The binder covers a mostly hydrophobic patch on a bacterial response regulator, where a helix runs beside a strand and its adjoining loops, with charged side chains around the rim.

Target sequence: MKARLLLIDDEEQFVEALSERLSMRDYDVTTSLTGEDAIEKITNYNFDVVILDVRLPGIEGPEILREIKSVKPLIEVIMLTGQGTVEMAIEGMKLGAFDFLMKPCETEDLTAKIDKAHDRKAEQEDRIRTAKISHSTSSPRSVLNDI

Starting minibinder, 87 residues: MENLEKDPEFREEFERIFEKGKENFEQLLIVIAALVYKKLQDEEAARRVIEAVKEYAEEIGEENLTPEALLKLISKTVQEYFKEKGQ

Co-folded model of the target and the binder:
């Protein structure tokens, strides 16, 4: 099953072209041109991997990444870097981004990272499922909201 | 052991990054920082590497950078950093 993707980038032509290429490879692609739209979609729909521009007008990539992880801790984020800074890249990785790529990127490089990110999400979901089984046999109910 | 020059996964990814970023030094610095952080999970190591790369590029000229020389510089900088940190 291919990953459910959210592509967040303010460059409309880039977003359209990349979305089409990813859709042709059977990914389920949703797009957002702004951080605000992206957060709304992440709150209301399920995604596996987010592809996030490091620099967006208004609300910057690391801030959006922080919000994503707050709302949906298991979503994996790949950052695209074109016009960001070293500080933004380090902050993004510190906040838990799975990986990053230069813009422009080869579609094959991006899909390879998407697939690895999706695999890691699946592994984390299985780890959480296993931990819940252990808790249900030995201790009172607990809530796991993140990894 | 922080010998990045001998780590085949790091080398392969670094060489790919260098090839794509050699014509835009600022972008190259961004992705080097992210790559070093990804491997080491250490912000200060990544910043030390960026400082060393900037100094080296300023000294010899951005157009004279090679992936081999940068990889050696990165590896040496990281080894010195962890030696100072007692790791």
């Amino acid at each position: 099953m291919k990953a459910r993707l959210l592509l967040i980038d303010d460059e409309e032509q880039f977003v359209e072209a990349l979305s089409e290429r990813l859709s042709m490879r059977d990914y389920d692609v949703t797009t957002s041109l702004t951080g605000e739209d992206a957060i709304e979609k992440i709150t209301n729909y399920n995604f596996d991997v987010v592809i996030l521009d490091v620099r967006l007008p208004g609300i910057e990539g690391p801030e959006i990444l922080r919000e994503i992880k707050s709302v949906k801790p298991l979503i994996e984020v790949i950052m695209l870097t074109g016009q960001g800074t070293v500080e933004m890249a380090i902050e993004g990785m510190k906040l838990g981004a799975f990986d990053f790529l230069m813009k422009p990127c080869e579609t094959e490089d991006l899909t390879a990272k998407i697939d690895k990110a999706h695999d890691r999400k699946a592994e984390q979901e299985d780890r959480i499922r296993t931990a819940k089984i252990s808790h249900s046999t030995s201790s009172p109910r607990s809530v796991l909201n993140d990894i | 052991m922080e010998n990045l020059e001998k780590d085949p996964e790091f080398r392969e990814e670094f060489e790919r990054i260098f090839e794509k970023g050699k014509e835009n030094f600022e972008q190259l610095l961004i992705v080097i920082a992210a790559l070093v952080y990804k491997k080491l999970q250490d912000e200060e190591a990544a910043r030390r590497v960026i400082e060393a790369v900037k100094e080296y590029a300023e000294e010899i000229g951005e157009e004279n950078l090679t992936p081999e020389a940068l990889l050696k510089l990165i590896s040496k900088t990281v080894q010195e950093y962890f030696k100072e940190k007692g790791q």

All structures and outcomes here come from computation, not experiment. Each round alters the best design so far, which I'll call the template, and is judged against it.

Round 1 is V31L+Y37D, and the complex is predicted to form far less readily. In the template's helix 2, V31 rests on target F100 and M102, and Y37 on target M93 and K94. The variant cannot be placed reliably, and neither substitution can be blamed alone.

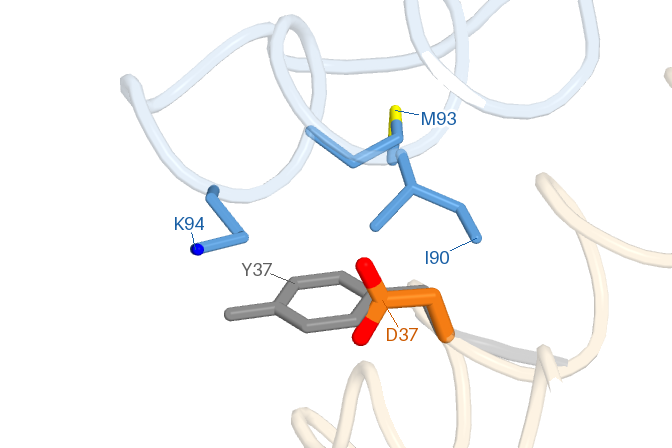
Y37D overlaid on the template's pose near target I90, M93 and K94, with the old side chain gray, the new one orange and target residues blue. In every panel, a dashed line is a polar contact in that particular model; the description keeps to bonds found in a majority of the models.

In round 2, the model says Y37D+K38N greatly decreases binding. Binder K38, also in helix 2, normally touches target M93 and forms a salt bridge with target D99. No dependable pose emerges, plausibly because the pair removes both an aromatic surface and a useful positive charge.

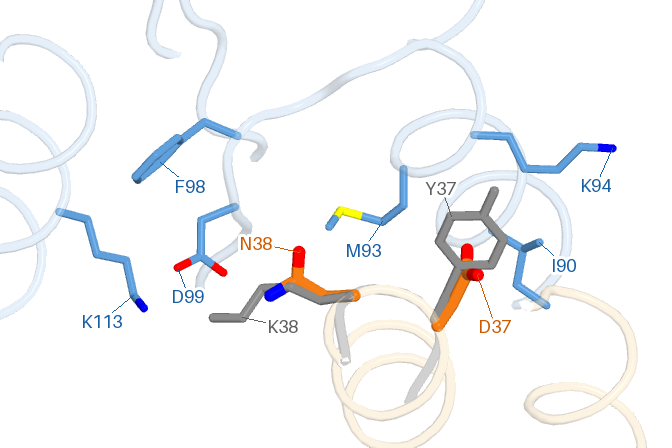
Y37D+K38N overlaid on the template's pose near target M93, K94 and D99.

Round 3, L29F+A46Y, is a large predicted setback. Binder position 29 in helix 2 loses its faint contact with target V86, while Y46 in helix 3 reaches V86 as well as target I90. Binder I17, Q27 and I30 all lose contacts, so the added bulk may disturb the fit elsewhere.

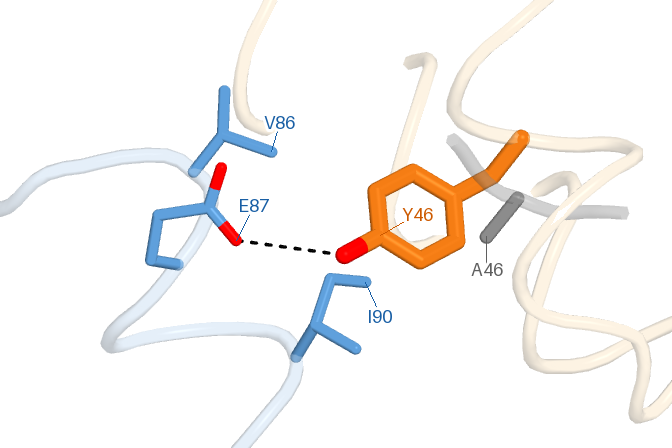
A46Y beside target V86, E87 and I90.

With K20Y+Y37D in round 4, the modelled complex forms much less readily. The substitutions remove the helix 1 lysine that pairs with target D109 and the tyrosine covering target M93 and K94. Like the other Y37D variants, this one has no trustworthy pose, which casts suspicion on the aspartate without isolating it.

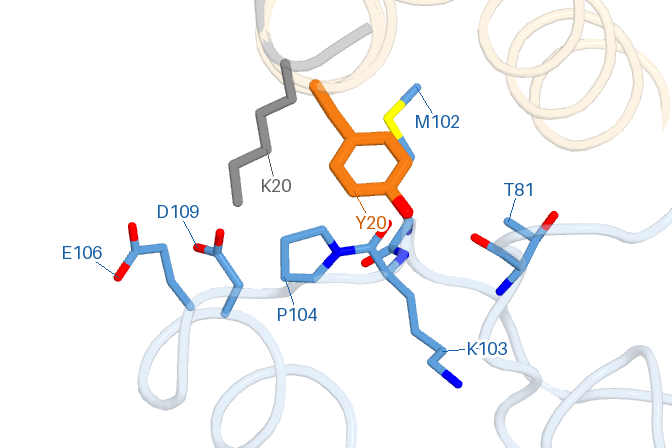
K20Y overlaid on the template's pose near target M102, P104 and D109.

According to the model, round 5's K20R+E43F sharply decreases binding. Template E43, in helix 3, lies against target I90 and forms a salt bridge with target K94. Phenylalanine cannot make that bridge, whereas arginine at binder position 20 keeps its charge, but the placement is too uncertain to assign a cause.

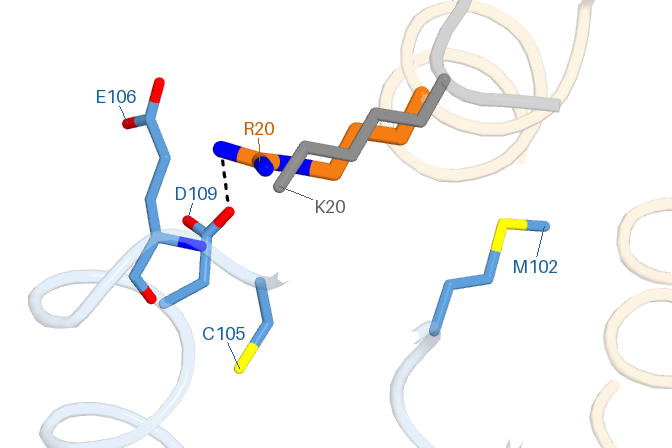
K20R near target M102, E106 and D109.

Round 6, I17V+K38E, comes out as a predicted setback. The shorter V17 in binder helix 1 no longer reaches target F100, and binder V31 and L35 lose that ring too. Binder E38 still touches target M93, but its negative charge now sits by target D99, probably turning attraction into repulsion.

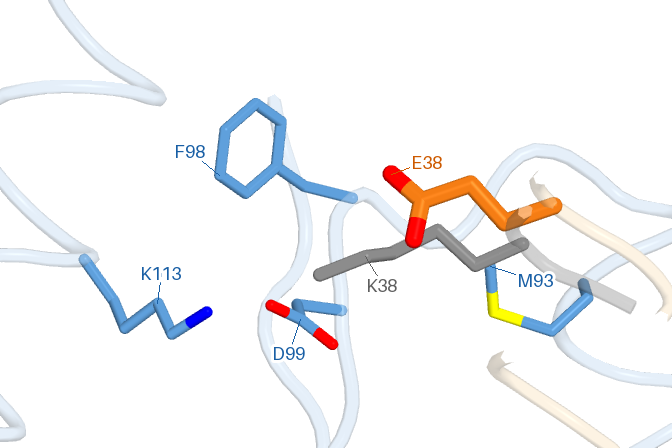
K38E near target M93, D99 and K113.

With Q27N+K38R in round 7, the complex is predicted to form more readily. Binder N27 in helix 2 stays on target M102 but gives up hydrogen bonds to the backbone of target T81 and K103. Binder R38 keeps the bridge to target D99. Meanwhile, binder I30 picks up target F100 and M102, and binder A34 gains target M93, although binder I17 and V31 leave F100. Helix 2 may simply sit better, and both substitutions enter the template with shared credit.

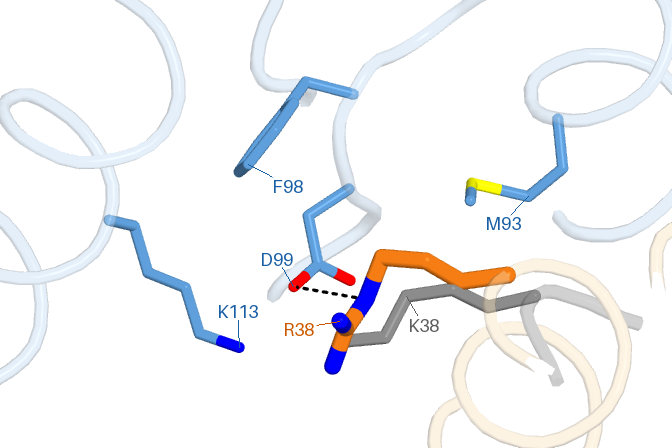
K38R near target M93, D99 and K113.

In round 8, R47K decreases binding in the model. The arginine in binder helix 3 forms a salt bridge with target E87 and lies across target I90, while lysine loses the bridge and only grazes I90. Since both are positive, arginine's reach and broad guanidinium group are the likely difference.

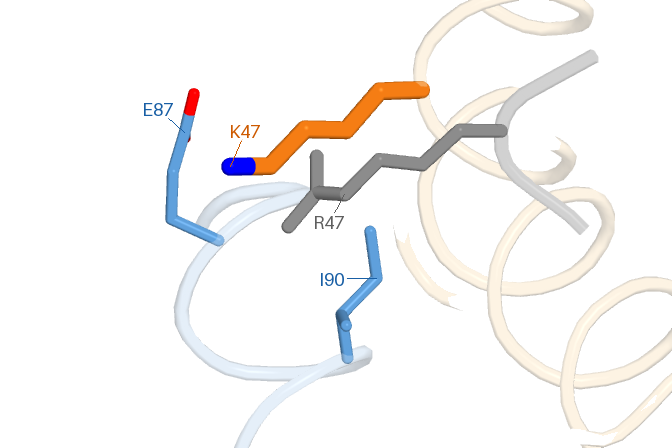
R47K beside target E87 and I90.

Round 9, I30L+I50M, is a major computed setback. Binder I30 nestles among target G84, T85, V86, F100 and M102, and binder I50 meets V86 from helix 3. The variant has no convincing pose. Both replacements are hydrophobic, so shape presumably matters at one or both sites.

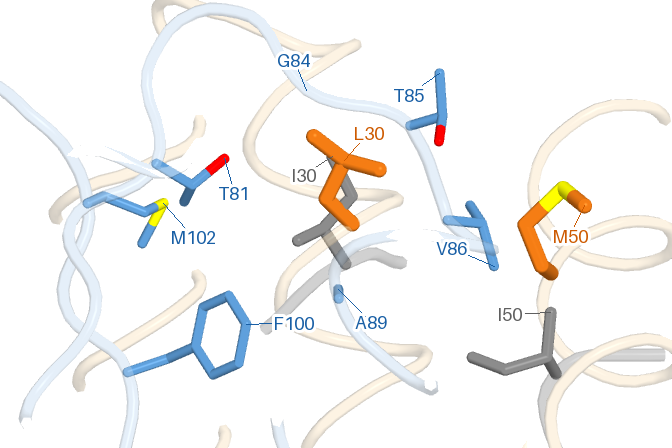
I30L+I50M near target G84, V86, F100 and M102.

Upon R38T in round 10, the modelled complex forms less readily. Threonine only brushes target M93 and F98, and the bridge to target D99 disappears. This single substitution suggests that the position needs length and positive charge.

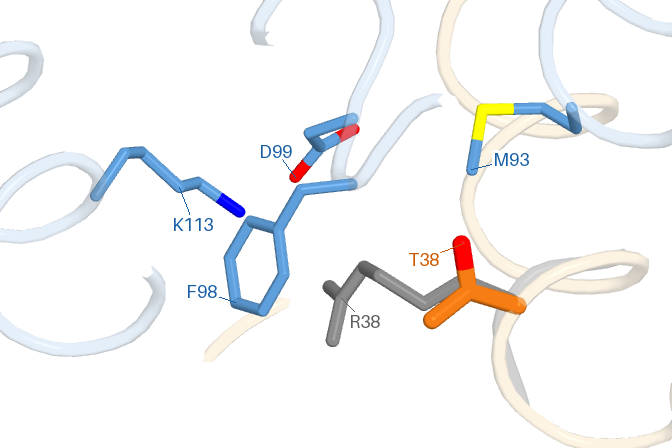
R38T near target M93, F98 and D99.

The model has round 11's E13H+I30N strongly decreasing binding. Template E13, in helix 1, pairs with target K113, and template I30 fills a largely nonpolar site. Losing the charge pair or burying a polar amide could each be costly, but there is no reliable pose to inspect.

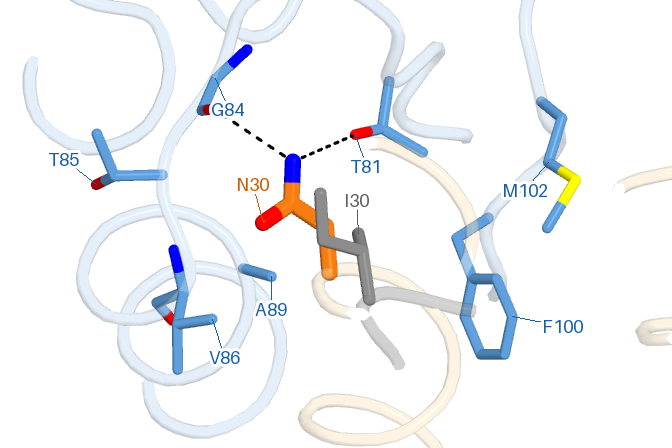
I30N near target V86, F100 and M102.

Round 12, A34W, amounts to a predicted setback. The helix 2 alanine touches target M93, whereas tryptophan spreads across the target's helix and strand and hydrogen bonds to the backbone of target A89. However, the binder shifts, taking its A33 off target I90 and its Y37 off target K94. The new contacts apparently don't repay that displacement.

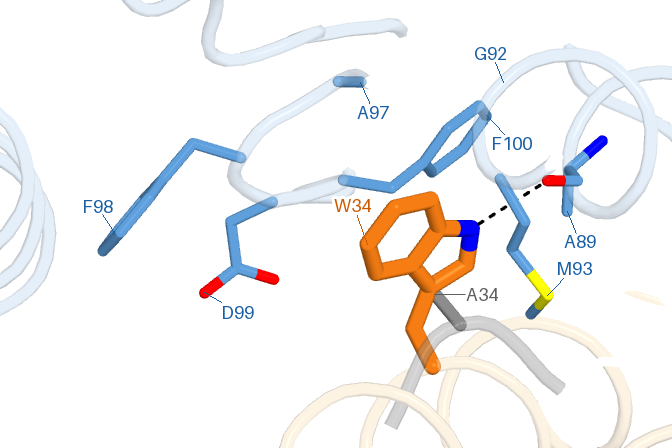
A34W among target A89, M93, F98 and F100.

With L29V+E43L in round 13, the complex is expected to form far less readily. Binder V29 gains a firmer contact with target V86, and binder L43 touches target K94 but cannot pair with its charge. Binder I30 also loses target F100 and M102. Either loss could contribute.

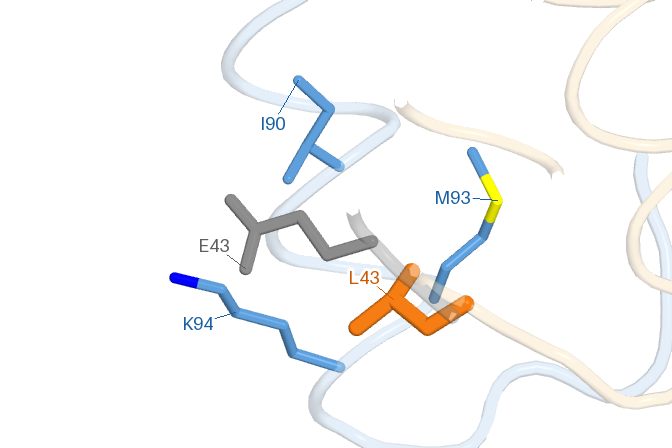
E43L beside target I90, M93 and K94.

In round 14, the model finds that E43R+R47E greatly decreases binding. The swap preserves the net charge of helix 3 but breaks its salt bridges to target K94 and E87. What seems to count is where each charge sits relative to its partner.

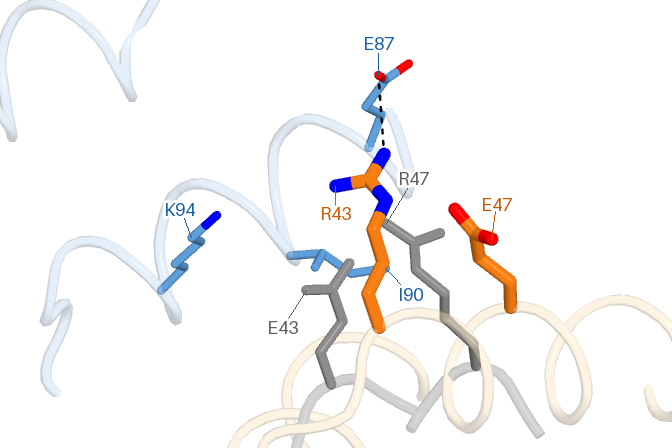
E43R+R47E near target E87, I90 and K94.

Round 15, N27Y, is a roughly neutral change in the prediction. Both side chains lean on target M102, so the site appears to accept a ring without rewarding it. The template keeps N27.

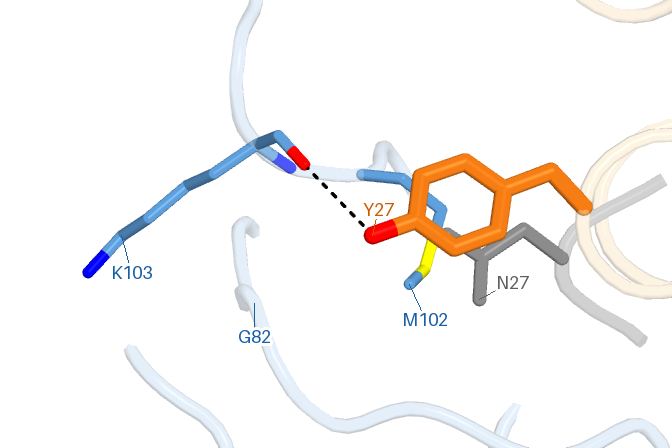
N27Y near target G82, M102 and K103.

Upon I30M+Y37Q in round 16, the computed complex forms much less readily. Binder M30 keeps most of isoleucine's neighbours but loses target F100, while binder Q37 touches target I90, M93 and K94. The contacts alone hardly explain so large a drop, though flexible side chains may fit less snugly than branched or aromatic ones.

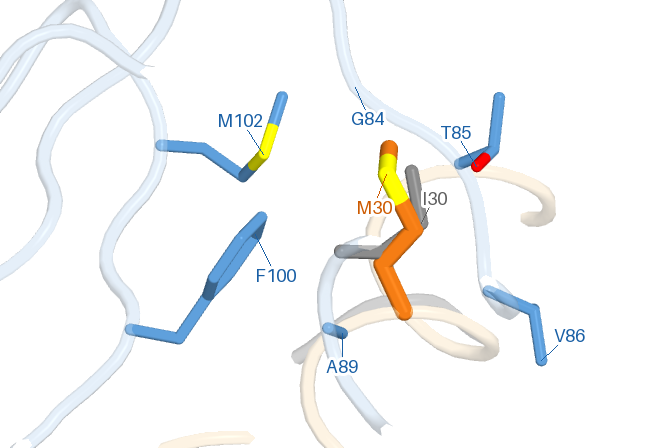
I30M near target V86, F100 and M102.

According to the model, round 17's R38H+R47K sharply decreases binding. Binder H38 hydrogen bonds to the backbone of target F98 but lacks the salt bridge to target D99, and binder K47 again misses target E87. Replacing either arginine alone is already unfavorable, so the losses probably compound.

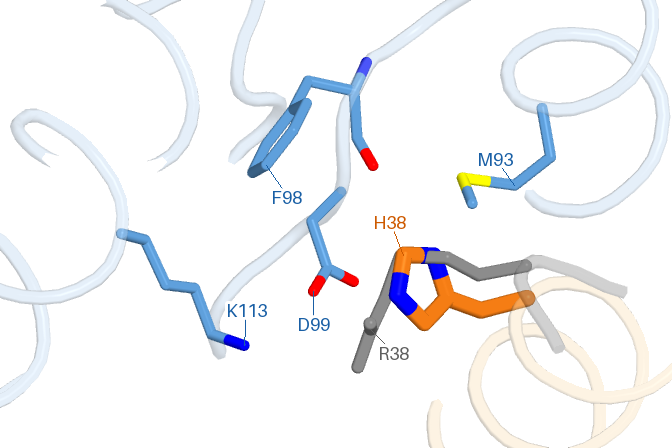
R38H near target M93, F98 and D99.

Round 18, G21E, is a predicted improvement and joins the template. The glycine in binder helix 1 has no lasting target contact, and glutamate only skims target M102, while binder K20 loses its bridge to target D109. These contacts don't explain the gain. One possibility is that glutamate steadies the helix better than glycine does.

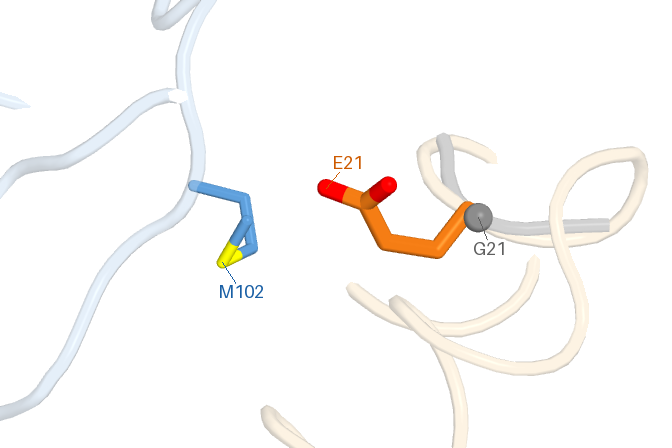
G21E beside target M102.

The best design overall carries G21E+Q27N+K38R. It ranks far above the start in predicted binding, and its interface is modelled with confidence.

Final sequence: MENLEKDPEFREEFERIFEKEKENFENLLIVIAALVYRKLQDEEAARRVIEAVKEYAEEIGEENLTPEALLKLISKTVQEYFKEKGQ

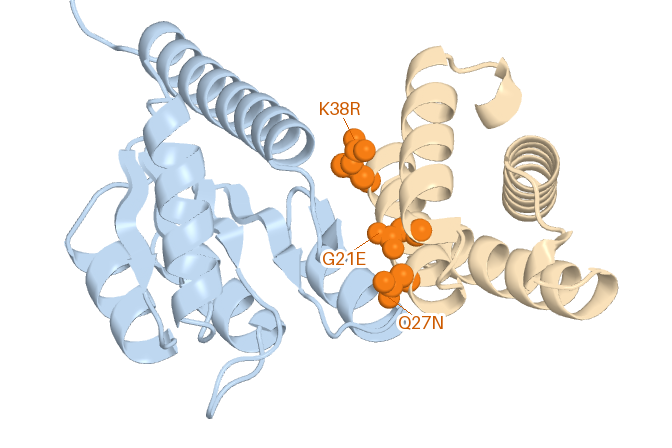
The whole final complex, with the target pale blue, the binder pale orange and the G21E+Q27N+K38R side chains as orange spheres.

So what does this target want? The predictions favor a closely fitted hydrophobic face on binder helix 2: isoleucine at 30 against target V86, F100 and M102, small residues at 33 and 34 against target I90 and M93, and tyrosine at 37 over target M93 and K94. Binder I50 supports this face from helix 3. The evidence for positions 30, 37 and 50 comes from paired substitutions, and that for 33 from the structure alone. Binder position 27 accepts asparagine or tyrosine, and 21 does better with glutamate than glycine.

Around that core, the predictions favor matched charges, with binder R38, E43 and R47 facing target D99, K94 and E87 respectively. Avoid shortening those arginines, reversing the charges, putting polar residues at 30 or 37, or adding bulk that displaces the helices, even when it brings new contacts.